The target is a VapC9 PIN-like domain-containing protein from Nitrososphaerota, or possibly one domain of it: MKVLFDASFLMLSAELGKDLISLAEDAIGEKIEPYILCDSIEELKAISKHRGKRASLAKVALKLAEKMTLIKLDLEEALEVDEKLLRASRMHGLILATIDSKLMKKARETGIPVLSVGRGLKIRLEGIIP

The starting design is a minibinder of 82 residues: SDEERRRERMLRLADLLLDAFIDYMINNGIQDWGPYLEEFLDRLENAESLEEQIEAFAELLSAVGGSDEEFERIIEEIRRQQ

Predicted structure:
């Protein structure tokens, strides 16, 4: 099962101190092949350069991302990272893993399957799985 | 100033020790690493010397199962980077 993770999902894993990818594998009963955009790596790097707990959590998120397959989406310059995530998911047949409610809504509206984490660490998988 | 240089050295060492601690926990599959990370961040923030920072690292690395040999290897690697 191929899954594209955004920065928000990895930051949540860091904040909780838990490997959410492994939790998702257990809940779904399938192995996850994890992907991440280069743009999401850059978002995490920008956070990690500050001081404080959030920057330290971004360092954890970057470490979790080291085992993922990088996607570089070289599109026209006007696109935000959220739009790149949607495009990459569609282009590569990926499930989009995010906790950002606005991004989840956009993915649902465009037929991109979504992996999310709800209350009590409940793993949710929505849409038609490729 | 001498105080500013010391503060800069402490900030740099804290970053290197934090990176090493995170690397150890994730690479060794430590479960529920959150409380260890929170305690280490508190210890680093409250440390008043490089020696206190290194002591905090030694204690937290031991708490997650790191050996004295692993501690010494990591510290030597950090010293080589400086």

The site centres on the target's helical residues S56, K59, V60, K63 and L64, together with A14 and the nearby loop residues G17 and K18. The binder meets it with its first two helices and the loop between them. Every structure and binding outcome here comes from computation, and none from measurement.

What happens with L41->Y, in the binder's second helix? The candidate is predicted to bind worse than the starting design. L41 rests against the target's S56, whereas with tyrosine the binder cannot be placed reliably. The larger, stiffer ring may not fit there.

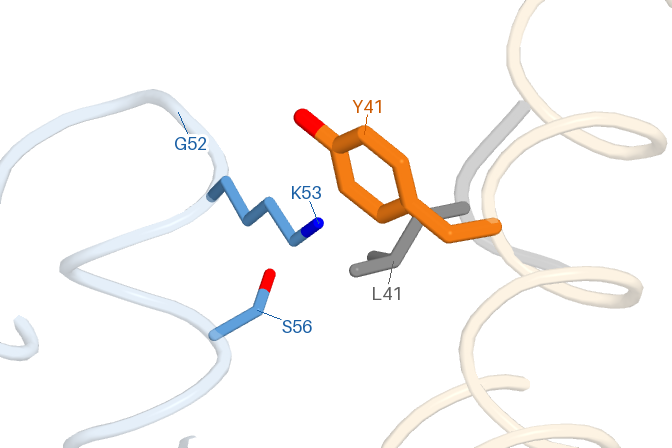
L41->Y beside the target's G52, K53 and S56, with the old side chain gray, the new one orange and target residues blue. Throughout, dashed lines are the polar contacts of just the one model drawn; the text goes by what most predictions agree on, which may be fewer bonds.

How does D19->S, in the first helix, fare? It is predicted to be harmful. The binder's D19 forms a salt bridge with the target's K59, while serine only grazes K63. A new backbone hydrogen bond from the binder's Q31 to the target's own D19 apparently does not make up for a shorter, uncharged side chain.

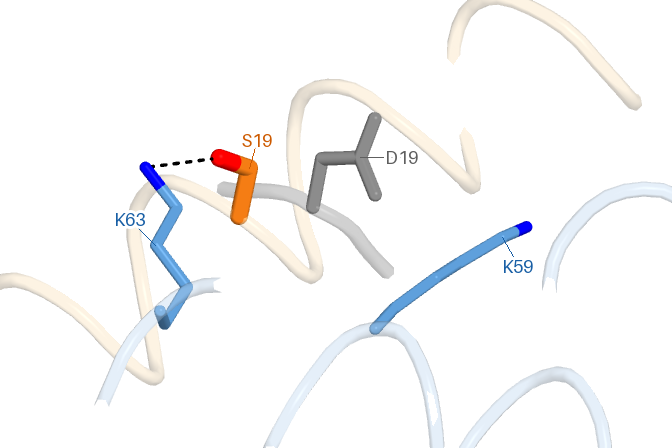
D19->S with the target's K59 and K63.

What about I26->D, further along that helix? The edit is predicted to be very damaging. I26 lies against the target's K63 and L64, and aspartate leaves no dependable pose. Despite the nearby lysine, this spot probably calls for a nonpolar side chain.

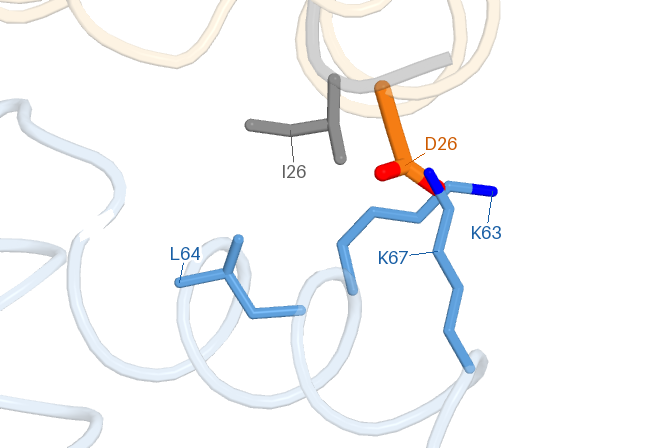
I26->D, laid onto the earlier design's pose, with the target's K63, L64 and K67.

What does E38->L do in the second helix? This candidate is expected to be a weaker binder. E38 only brushes the target's K53, yet with leucine the pose becomes uncertain. So faint a contact explains little, though an acid may suit the lysine's neighbourhood better.

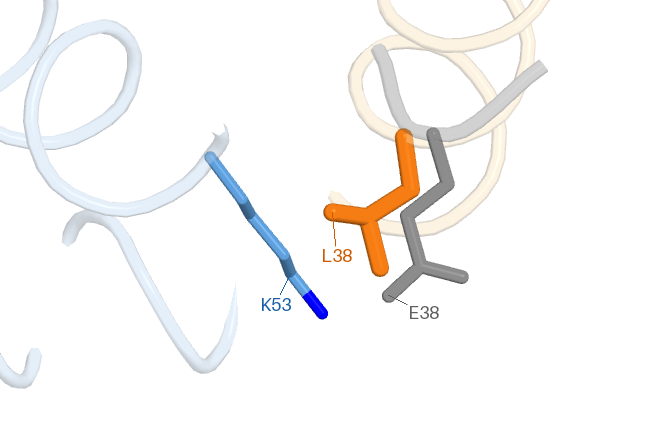
E38->L with the target's K53.

And I26->N? The binder is predicted to bind much more weakly. Isoleucine's contacts with the target's K63 and L64 again give way to an unreliable pose. Asparagine is neutral, so the trouble with aspartate was probably more than charge: both are polar and lack isoleucine's hydrocarbon surface.

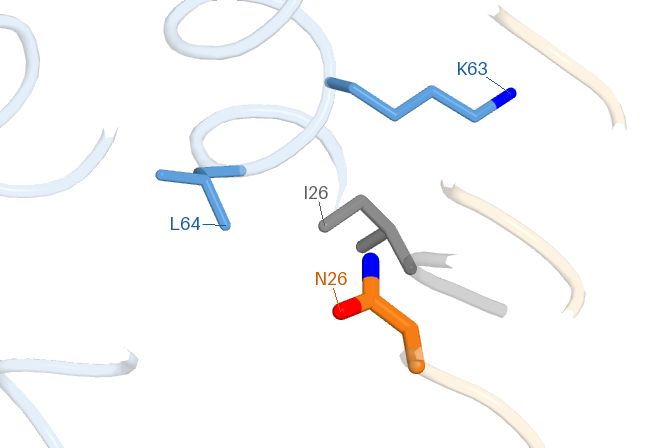
I26->N with the target's K63 and L64.

What comes of L37->F, in the second helix? It is predicted to be highly advantageous and is carried forward in the best design so far. Leucine hardly reaches the target's L57 and V60, but phenylalanine settles against both and against S56, suggesting that the ring fills spare room. The binder's I22 also gains contact with K59, and its M25 with V60, while its D15 loses a salt bridge to K59.

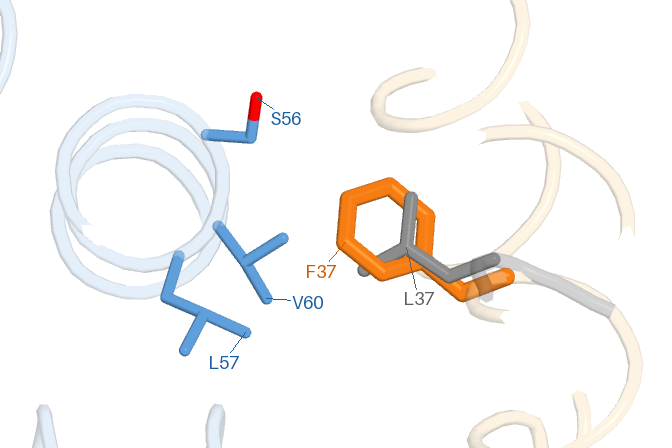
L37->F with the target's S56, L57 and V60.

How does I22->W, in the first helix, compare? It is predicted to bind far worse than the best design so far. I22 nestles among the target's K59, V60 and K63, and tryptophan yields no trustworthy placement. This space is probably already well filled.

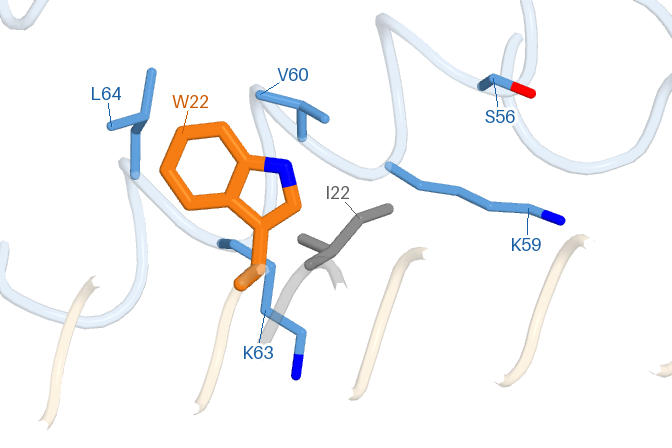
I22->W with the target's S56, K59, V60, K63 and L64.

What follows from G34->S, near the start of the second helix? The candidate is predicted to bind more weakly. Serine keeps glycine's backbone hydrogen bond to the target's G17 and presses against that residue, but the pose shifts. The binder's D15 trades the target's R51 for K59, its L18 reaches V60, and its D19 and I22 lose K59. Even a small side chain may crowd so close an approach.

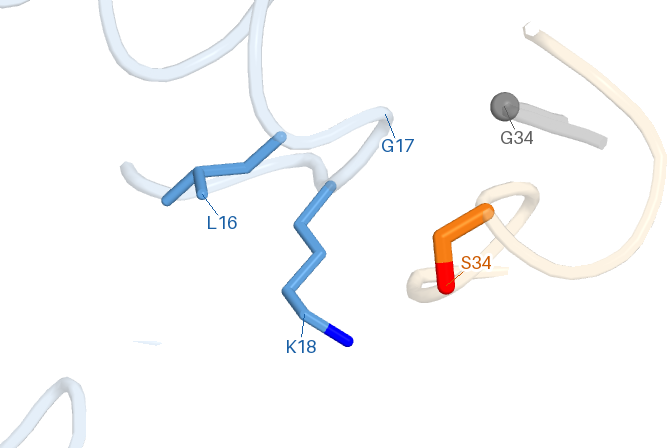
G34->S with the target's L16, G17 and K18.

Where does I22->R lead? It is predicted to be very harmful. In place of isoleucine's fit against the target's K59, V60 and K63, there is no convincing pose. Arginine is long and would bring positive charge between lysines. Together with tryptophan, it suggests that this position needs something compact and nonpolar.

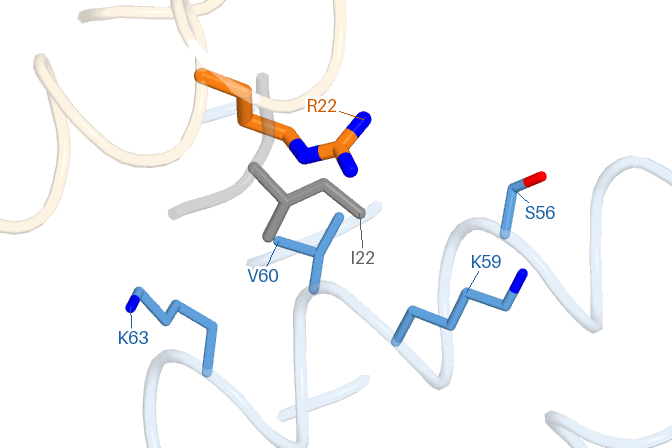
I22->R with the target's S56, K59, V60 and K63.

What if D15->S, D32->H and F37->Q come together? The result is expected to be a much weaker binder. In the first helix, S15 gives up the salt bridge to the target's R51. In the loop, H32 exchanges the salt bridge to K18 for a hydrogen bond to G17's backbone. Q37 loses the ring's hold on S56, L57 and V60. The binder's L18 and I22 also shed contacts, although its Q31 and W33 reach the target's D19. Losing the ring is a plausible cause, but the edits cannot be separated.

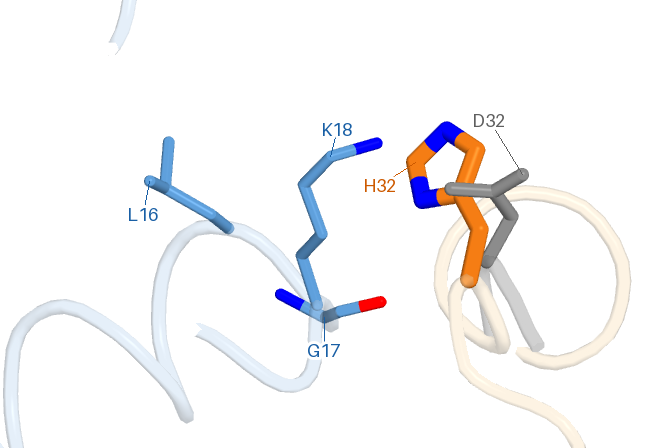
D32->H with the target's L16, G17 and K18.

How about W33->P, F71->Y and Q81->E? The combination is predicted to be severely damaging. W33, at the head of the second helix, touches the target's A14, G17 and V60 and makes a backbone hydrogen bond with G17. F71 and Q81, in the fourth helix, have no lasting target contact. The candidate has no reliable pose. Proline lacks both the ring system and a backbone NH, making it the likeliest cause, though it is not tested alone.

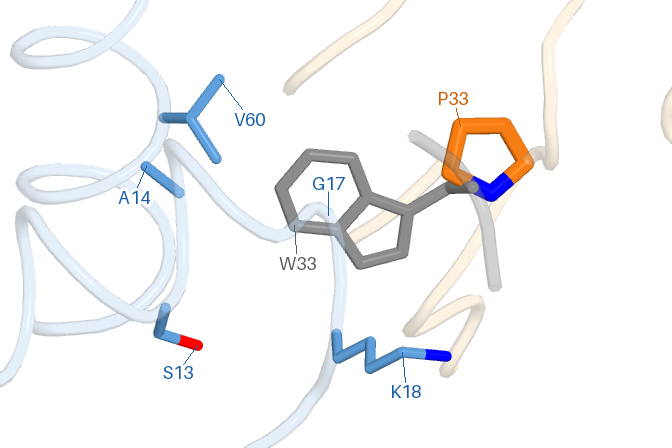
W33->P, laid onto the earlier design's pose, with the target's S13, A14, G17, K18 and V60.

What do L11->F, M25->W and E38->D do together? This candidate is predicted to bind much worse. Each new residue keeps its predecessor's contact: F11 skims the target's R51, W25 leans on V60, and D38 retains the salt bridge to K53 that E38 makes in the best design so far. Elsewhere, the binder's D15 switches from R51 to K59, and its D19 and I22 lose K59. Extra bulk in the first helix may disturb the fit, but the contacts do not explain so large a decline.

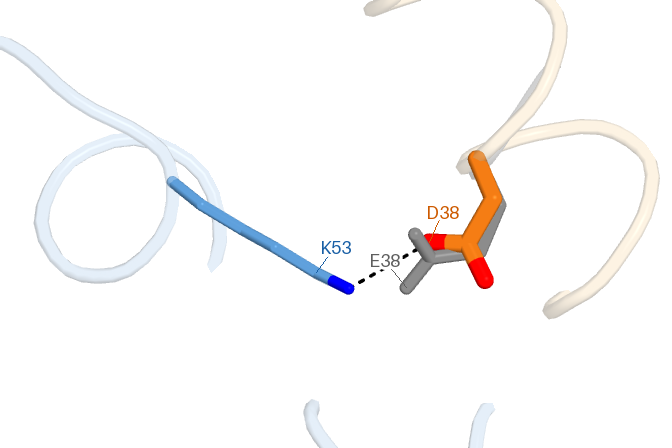
E38->D with the target's K53.

What does Q31->R bring to the connecting loop? The candidate is predicted to bind more tightly and becomes the best design so far. Glutamine has no persistent contact. Arginine lies along the target's D19 and S22, makes a backbone hydrogen bond with that D19, and forms a salt bridge with the target's D26. Its length and charge seem well matched to this acidic edge. The binder's W33 gains the target's D19 and L64 while leaving A14, and its D15 loses R51.

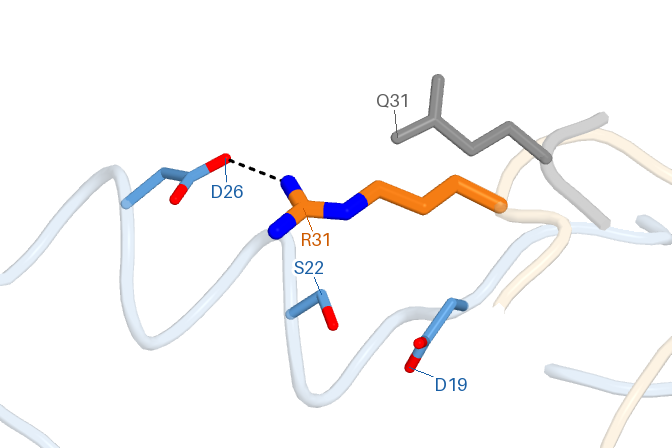
Q31->R with the target's D19, S22 and D26.

Does N46->Q, in the second helix, change anything? It is predicted to be tolerated, with about the same outcome, and is not carried forward. Neither amide holds a contact with the target, which probably explains the indifference.

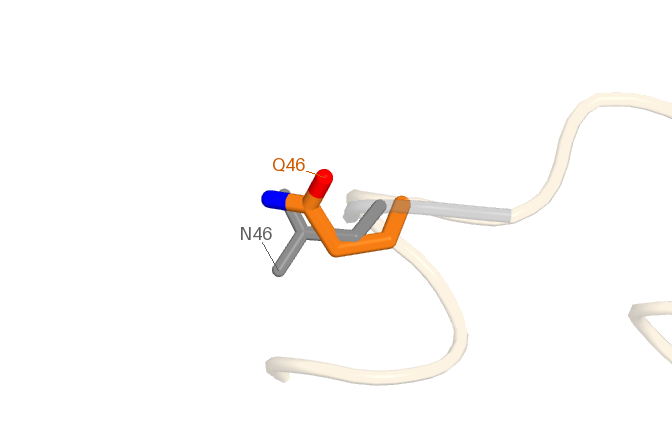
N46->Q, with no target residue close enough to be drawn.

How does W33->F turn out? It is expected to give a far weaker binder. Phenylalanine keeps the backbone hydrogen bond to the target's G17 and the contacts with G17, K18 and V60. It gains A14 but loses the target's D19 and L64. The binder's I22 and M25 lose K59 and V60 respectively, and its I26 loses a hydrogen bond involving K67. Tryptophan's larger ring system appears necessary to span from the target's loop to its helix.

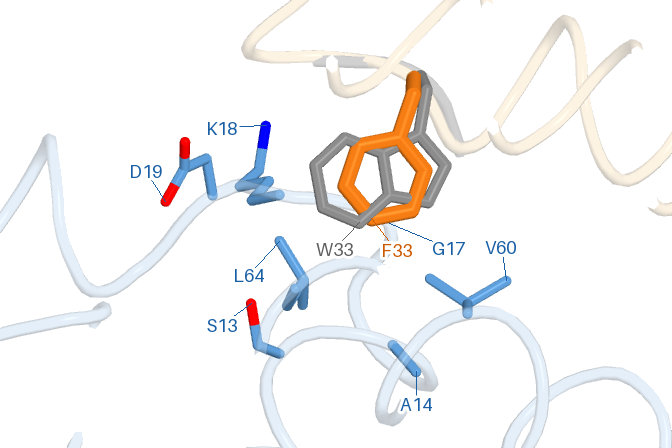
W33->F with the target's S13, A14, G17, K18, D19, V60 and L64.

What is the effect of D19->Q, I30->M and S62->A? Together they are predicted to be helpful, and all are carried forward. The binder's Q19 gives up the salt bridge and only grazes the target's K59. In the loop, M30 just reaches the target's D19, where isoleucine had no stable contact. Position 62, in the third helix, makes no steady contact either way, and the binder's M25 loses V60. These contacts do not explain the gain, and no single edit can take the credit. The salt bridge at position 19 is evidently dispensable in this setting.

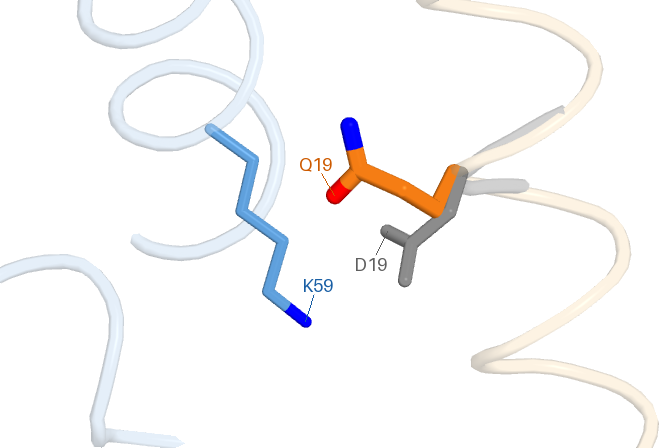
D19->Q with the target's K59.

That candidate is the best overall. It carries L37->F, Q31->R, D19->Q, I30->M and S62->A, has a confidently modelled interface, and is predicted to bind far better than the starting design.

Its sequence is: SDEERRRERMLRLADLLLQAFIDYMINNGMRDWGPYFEEFLDRLENAESLEEQIEAFAELLAAVGGSDEEFERIIEEIRRQQ

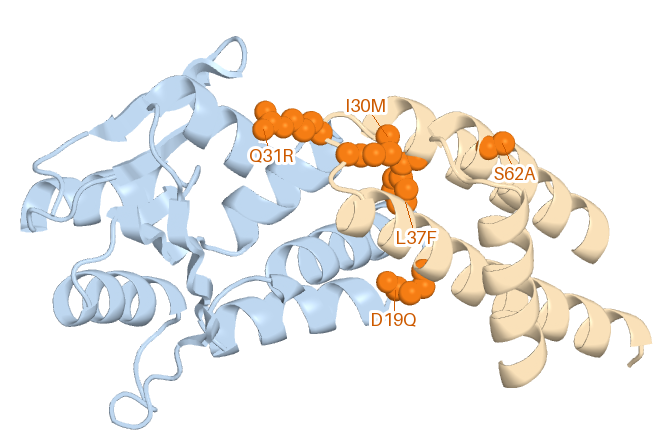
The whole final complex, with the target pale blue, the binder pale orange and the side chains that differ from the start as orange spheres.

So what does this target want from a binder? The predictions favor a closely fitted nonpolar core over the target's S56, L57, V60 and L64. That means phenylalanine at binder position 37, tryptophan at 33, compact hydrophobic side chains like isoleucine at 22 and 26, and leucine at 41. Glycine at 34 suits the close backbone approach to the target's G17.

Around that core, they favor arginine at binder position 31, reaching the target's D26, and an acid at 38, facing K53. The binder's D23 and D32 also pair with the target's K63 and K18, though neither is tested alone. The predictions argue against polar residues at 26, large or positively charged ones at 22, a smaller ring at 33, tyrosine at 41, leucine at 38, and serine at 19 or 34. Added bulk is favored where a side chain falls short of the target, as leucine did at 37, and tends to be costly where the fit is already close.